# Designing a minibinder against an Omp19 domain protein

The target is the alkaline proteinase inhibitor/outer membrane lipoprotein Omp19 domain-containing protein from Alphaproteobacteria.

Target sequence: MTDARAKLAAMLAGALVLTACTPPSAASELQGQALPVDQVAGYWALSEAGGDARCQLSLANLIIDGVRPVLAERCTIPAIAAAKSWRATTSGFELLGGDGAVVMTFRRTGVDAFEEASGRYRLSRAPIS

Starting minibinder sequence: MSEEEEERLEREARDIAERGIEAGMPPIAKAYIKEKFLKKGYSESEFKRIYYKVIREYYEERQ

Backbone model:
Amino acid sequence: MTDARAKLAAMLAGALVLTACTPPSAASELQGQALPVDQVAGYWALSEAGGDARCQLSLANLIIDGVRPVLAERCTIPAIAAAKSWRATTSGFELLGGDGAVVMTFRRTGVDAFEEASGRYRLSRAPIS
Amino acid sequence: MSEEEEERLEREARDIAERGIEAGMPPIAKAYIKEKFLKKGYSESEFKRIYYKVIREYYEERQ
Repeated sequence: MTDARAKLAAMLAGALVLTACTPPSAASELQGQALPVDQVAGYWALSEAGGDARCQLSLANLIIDGVRPVLAERCTIPAIAAAKSWRATTSGFELLGGDGAVVMTFRRTGVDAFEEASGRYRLSRAPIS
Repeated sequence: MSEEEEERLEREARDIAERGIEAGMPPIAKAYIKEKFLKKGYSESEFKRIYYKVIREYYEERQ
């Protein structure tokens, strides 16, 4: 009687191992969560590392026609002219063209800082009046 | 522009502008609306007239 109960307790430990197996897709989704959009949206000054190219970027925190719009002003970076929308990624955000193709990729480097993937451009929060 | 088409443009502009104001980003919404008008062949002056009517009415309705 007593030894049978001890063996049943060992089988319960085996069942706990099964409950520790979370679906791989759920774990991947948690690790792959995009940045909160409110941490990316807003007004940014984009500047060229080691150069004079600049843009004023506005990243909308609203969805219009299925996308979050981008506005570029006083921009001397030709590639930015194609950007129409943006989306958050796990490590930063992407600028997207009218066809949804990636125009430029940014990674977060600080609380209020991003860097273009190849290091050509940096973002900092723009002063807003 | 026909009266029916103007009413549709005004409704669309109102929806976008209100969402822009409530998100704290009116300039982005304004620029988006302007681009939609220009792509449809409307002038900047037509855009401005409808946009500023919408903005005026938004604040009047929320007194």

Every structure and binding outcome described here comes from computation, not from experiment.

## The binder's helices and the target surface around Ala60

The first mutant is Met25Val+Ala31Ser, with both mutations in the binder's second helix. Met25 lies against target Gly42, Tyr43, Leu59, Ala60 and Asn61, while Ala31 meets target Leu71. The mutant is predicted to bind far more weakly than the starting design, and no reliable bound arrangement emerges. Valine shortens one nonpolar side chain and serine makes another polar, so either could be responsible.

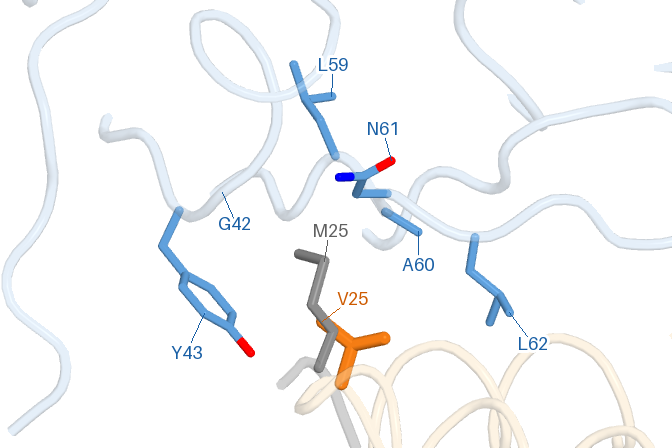
Binder Met25Val, with the old side chain in gray, the new one in orange, and target residues including Tyr43, Leu59 and Ala60 in blue. Here and below, any dashes link polar atoms that lie close in one sampled model; a bond that most other predictions lack is treated as absent in the text.

Met25Leu+Tyr32Asn changes the same methionine along with binder Tyr32, which rests on target Ile64, Asp65 and Pro69 and hydrogen bonds to that aspartate. A much weaker binder is expected, and its placement is uncertain. Asparagine probably cannot cover the surface that an aromatic ring does, though branched leucine may also fit poorly.

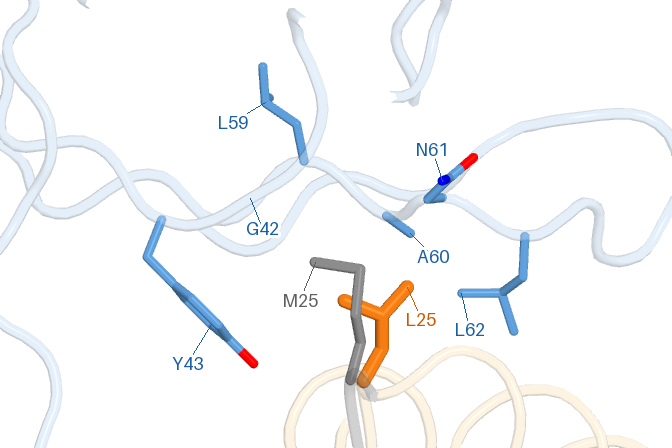
Met25Leu, overlaid on the earlier design's pose, beside target Tyr43, Leu59 and Ala60.

Arg19Glu+Ile28Asn involves both helices. Arg19, in the first, hydrogen bonds to the backbone of target Ile63; Ile28, in the second, sits on target Ser58, Ala60 and Pro69. This pair is predicted to bind far more weakly, with no dependable model of the complex. Glutamate cannot donate arginine's hydrogen bond, and asparagine brings an amide to a largely nonpolar patch. Both are plausible costs.

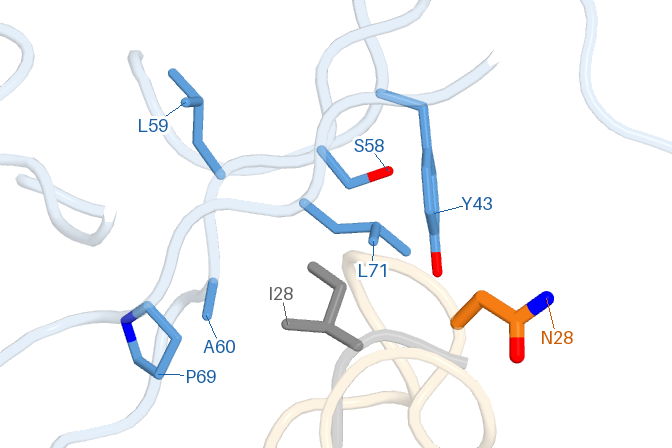
Ile28Asn, superposed on the earlier design's pose, near target Ser58, Ala60 and Pro69.

Ala23Leu enlarges a first-helix residue that only grazes target Asn61 and Leu62. The result is expected to be a weaker binder. There may be too little room for leucine beside this target loop, but the modelled complex is too uncertain to confirm it.

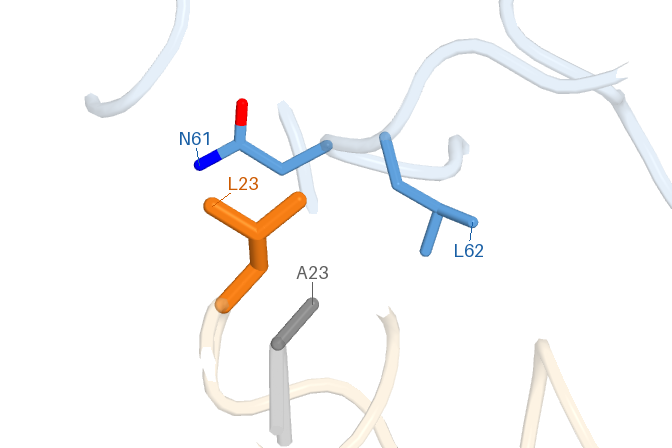
Ala23Leu beside target Asn61 and Leu62.

Met25Tyr+Glu35Gln replaces the methionine lying by target Tyr43 and Ala60, and neutralizes a second-helix glutamate that forms a salt bridge with target Lys84. Predicted binding is about unchanged, so the starting design remains the best design so far. Tyr25 keeps target Gly42, Tyr43, Ala60 and Asn61 but gives up Leu59, and Gln35 finds no lasting partner. This suggests that a ring can stand in for methionine and that the salt bridge is dispensable, although opposing effects could cancel.

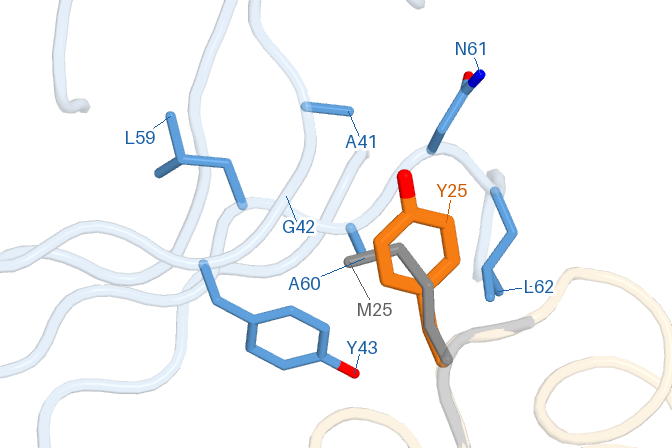
Met25Tyr among target Gly42, Tyr43, Ala60 and Asn61.

Met25Val now appears alone, shortening the side chain that spans target Gly42, Tyr43 and Leu59 through Asn61. It is predicted to bind more weakly, and it cannot be placed with confidence. Valine probably lacks the reach for this surface. The loss is smaller than with Met25Val+Ala31Ser, which suggests that the serine carries its own cost in that pair.

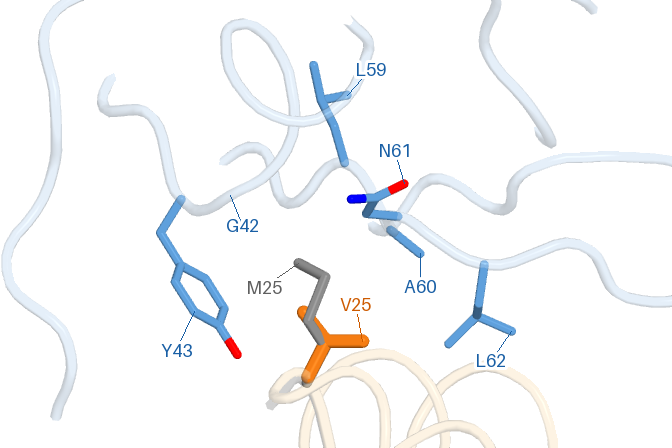
Met25Val with target Gly42, Tyr43, Leu59 and Ala60.

## The salt bridges to target Lys84 and Asp65

Glu35Asp keeps the negative charge that pairs with target Lys84 but shortens the side chain by one carbon. The mutant is expected to bind about as well as the best design so far and is not carried forward. Asp35 makes no persistent target contact, so this salt bridge appears to contribute little.

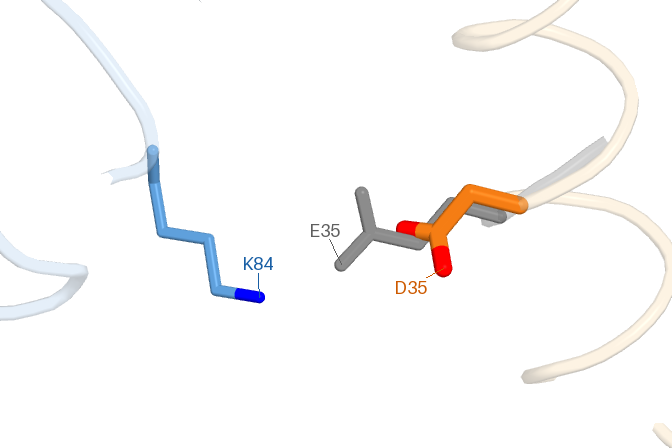
Glu35Asp and target Lys84.

Lys36Phe replaces the next residue on the binder's second helix, which forms a salt bridge with target Asp65. Here the prediction is a weaker binder, with no well-defined position on the target. Phenylalanine cannot pair with a carboxylate, so the lost charge is a likely cause, though the ring's bulk could also interfere.

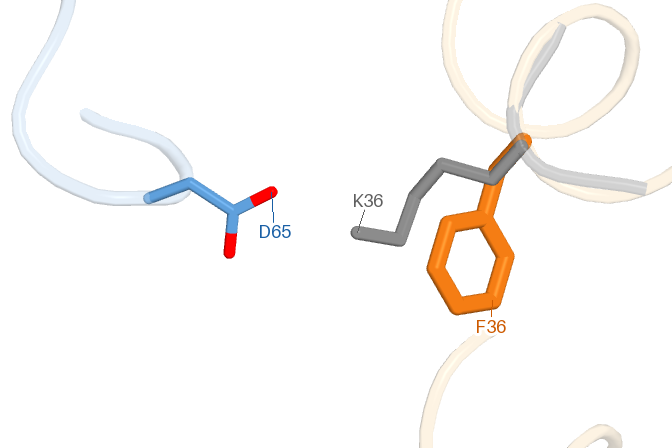
Lys36Phe, laid onto the earlier design's pose, beside target Asp65.

## The nonpolar surface from target Ile64 to Leu71

Ile16Trp+Tyr32Ile alters two binder residues that share target Ile64. Ile16 reaches it from the first helix, while Tyr32 also engages target Asp65 and Pro69. The mutant is predicted to bind much more weakly, and no trustworthy complex results. Isoleucine lacks tyrosine's ring and hydroxyl, and tryptophan may crowd the target loop. Both mutants lacking Tyr32 fare badly, which hints at its importance, but neither isolates it.

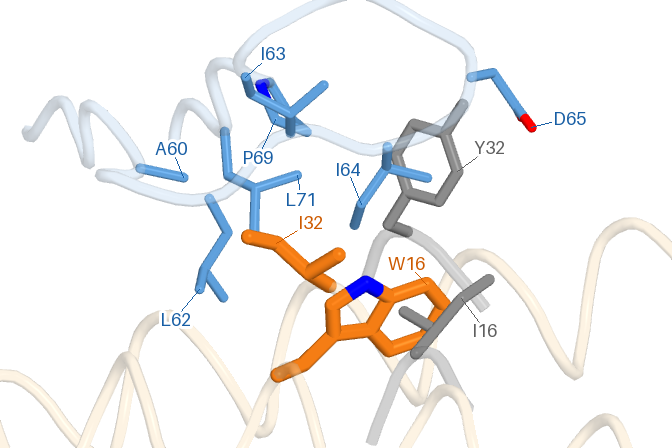
Ile16Trp+Tyr32Ile around target Ile64, Asp65 and Pro69.

Ile28Val trims one carbon from the side chain resting on target Ser58, Ala60 and Pro69. This mutant is predicted to bind more tightly and becomes the best design so far. Val28 keeps those partners and adds target Leu71. Nearby, the backbone of binder Gly24 gains a hydrogen bond to target Tyr43, and binder Met25 trades target Asn61 for Ser58. A smaller side chain that is still nonpolar may let the helix settle more snugly, which would explain changes beyond the mutated site.

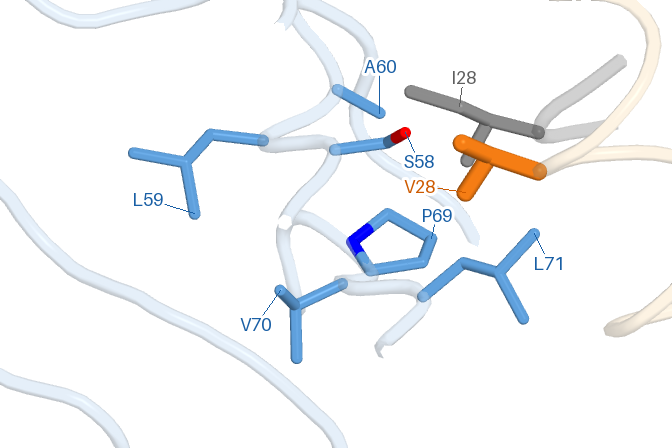
Ile28Val with target Ser58, Ala60, Pro69 and Leu71.

## The start of the second helix and target Tyr43

With Val28 retained, Met25Gln+Pro27Phe changes the methionine that now covers target Gly42, Tyr43, Ser58, Leu59 and Ala60, and a proline that brushes target Tyr43 and Leu71. It is expected to be a far weaker binder. Gln25 lies only against target Ala60, with a hydrogen bond to the backbone of target Asn61. Phe27 scarcely reaches target Leu71, and binder Val28 loses target Ser58. The new hydrogen bond apparently cannot repay the lost packing.

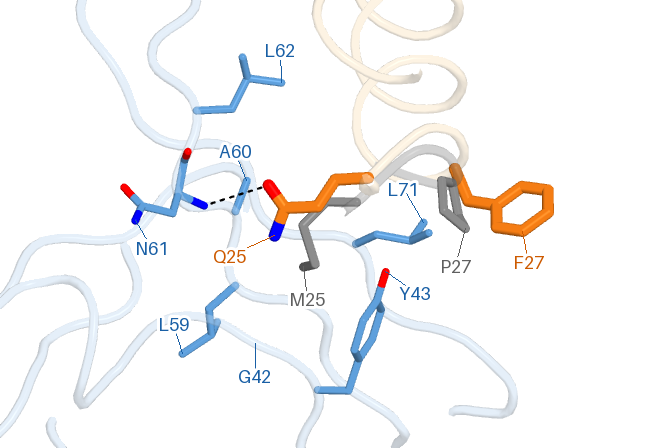
Met25Gln+Pro27Phe near target Tyr43, Ala60, Asn61 and Leu71.

Pro26Ala+Lys34Arg changes two peripheral residues of the second helix. Pro26 lightly touches target Tyr43, and Lys34 has no stable target contact. The pair is expected to be a stronger binder, and both mutations join Val28 in the best design so far. The new residues engage the target no more than the old ones, while binder Met25 exchanges target Ser58 for Leu62. These contacts do not explain the gain, and neither mutation can be credited alone.

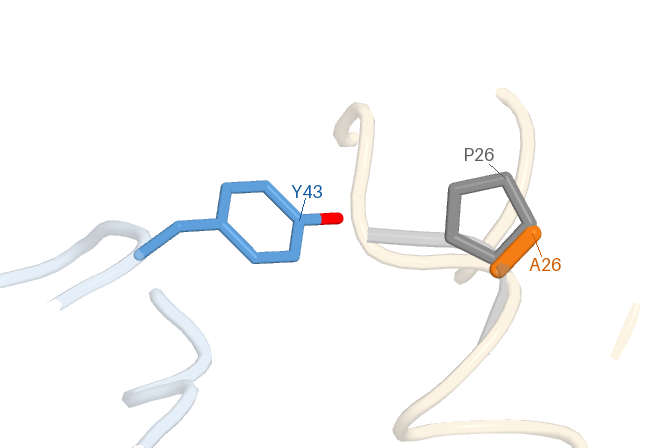
Pro26Ala beside target Tyr43.

Arg19Val+Met25Trp replaces the arginine bonded to the backbone of target Ile63 and the methionine covering target Gly42, Tyr43, Leu59, Ala60 and Leu62. Predicted binding stays about level, and the mutations are not kept. Trp25 holds all of methionine's partners and adds target Asn61, whereas Val19 only skims target Leu62 and Ile63. Binder Gly24 loses its hydrogen bond, and binder Val28 loses target Ser58. Broader packing may offset these losses, and position 25 again seems to accept a large ring.

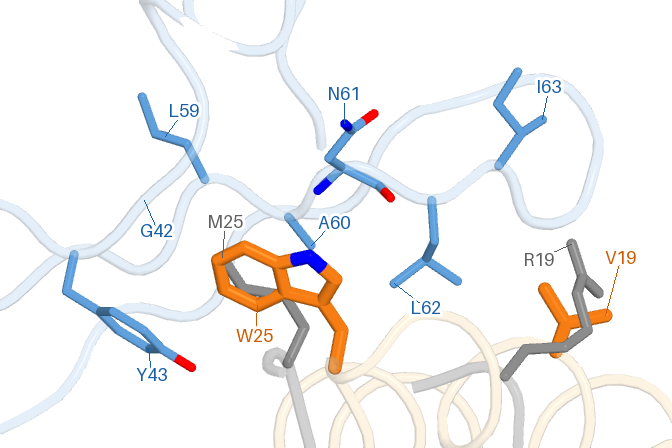
Arg19Val+Met25Trp with target Tyr43, Ala60, Leu62 and Ile63.

Met25Gln, on its own, puts an amide of similar length in place of the methionine between target Tyr43 and Leu62. It is predicted to bind far more weakly than the best design so far. Gln25 retains target Ala60 and Leu62 but loses Gly42, Tyr43 and Leu59. Length alone seems insufficient here, probably because burying an amide costs it hydrogen bonds to water.

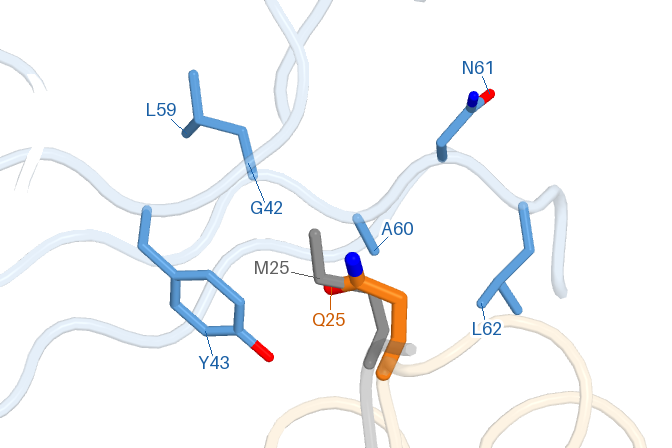
Met25Gln among target Gly42, Tyr43, Leu59, Ala60 and Leu62.

## The flanks at target Leu71, Lys84 and Ile64

In Pro27Ile+Glu35Trp, the outgoing proline has only glancing contact with target Tyr43 and Leu71, while the glutamate lies along target Lys84 and pairs with its charge. A weaker binder is expected. Ile27 now presses on target Leu71, and Trp35 rests against target Lys84 without a salt bridge. Since that bridge seemed dispensable earlier, its loss is an unconvincing explanation. Tryptophan's bulk or the removal of proline's backbone constraint may matter more.

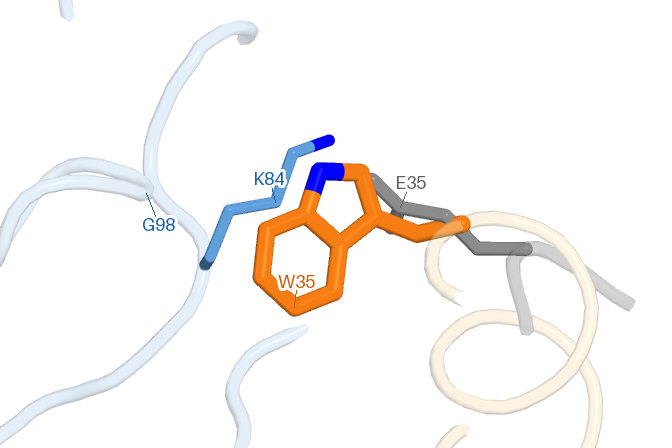
Glu35Trp near target Lys84 and Gly98.

Ile16Thr+Ala26Gly shrinks the isoleucine on target Ile64 and the alanine at the edge of target Tyr43. The mutant is predicted to bind more weakly. Thr16 still meets target Ile64, while Gly26 makes no consistent contact. Threonine offers less nonpolar surface, and both new residues favor helices less than those they replace, so either mutation could contribute.

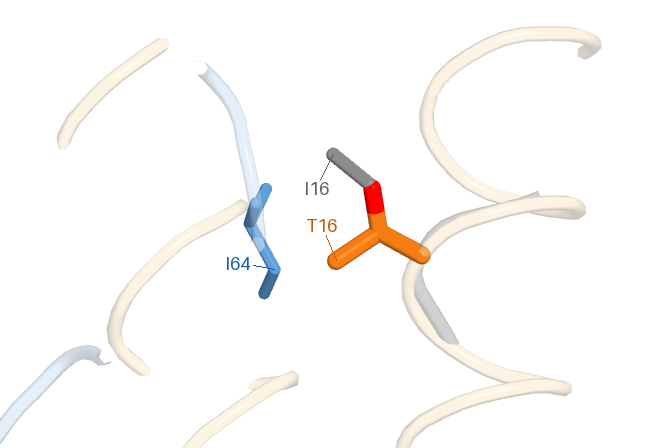
Ile16Thr beside target Ile64.

## The interface as a whole

The best design overall carries Pro26Ala+Ile28Val+Lys34Arg. It is predicted to bind far more tightly than the starting design, and its interface is modelled with confidence.

Final sequence: MSEEEEERLEREARDIAERGIEAGMAPVAKAYIREKFLKKGYSESEFKRIYYKVIREYYEERQ

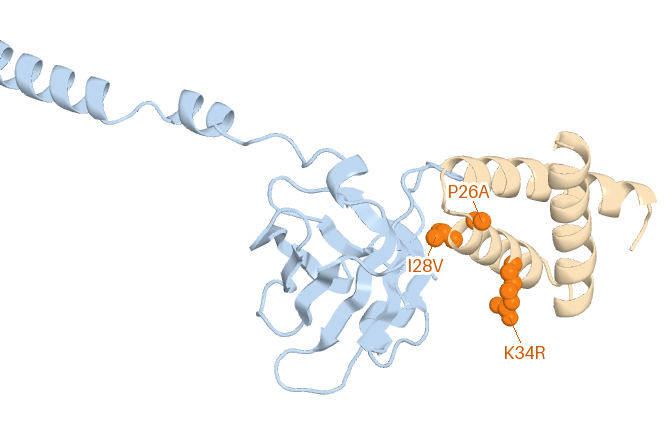
The final complex, with the target in pale blue, the binder in pale orange, and the side chains of Pro26Ala+Ile28Val+Lys34Arg as orange spheres.

The predictions favor a long, largely nonpolar side chain at binder position 25, covering target Gly42, Tyr43, Leu59, Ala60 and Leu62. Methionine serves, and tyrosine and tryptophan appear tolerated in double mutants. At binder position 28, they prefer valine to isoleucine against target Ser58, Ala60 and Pro69 through Leu71, accompanied by a backbone hydrogen bond from binder Gly24 to target Tyr43. Binder Ala26 and Arg34 are favored as a pair.

Around this core, the predictions favor small residues at binder positions 23 and 31, and lysine at 36 opposite target Asp65. The target loop from Ile63 to Asp65 is also held by the binder's nonpolar Ile16, hydrogen-bonding Arg19 and aromatic Tyr32, though evidence for these comes only from paired mutations. Binder position 35 seems able to do without its salt bridge. The changes to avoid, according to the predictions, are valine or glutamine at 25, leucine at 23, phenylalanine at 36 and, less certainly, small polar replacements at 16, 28, 31 and 32.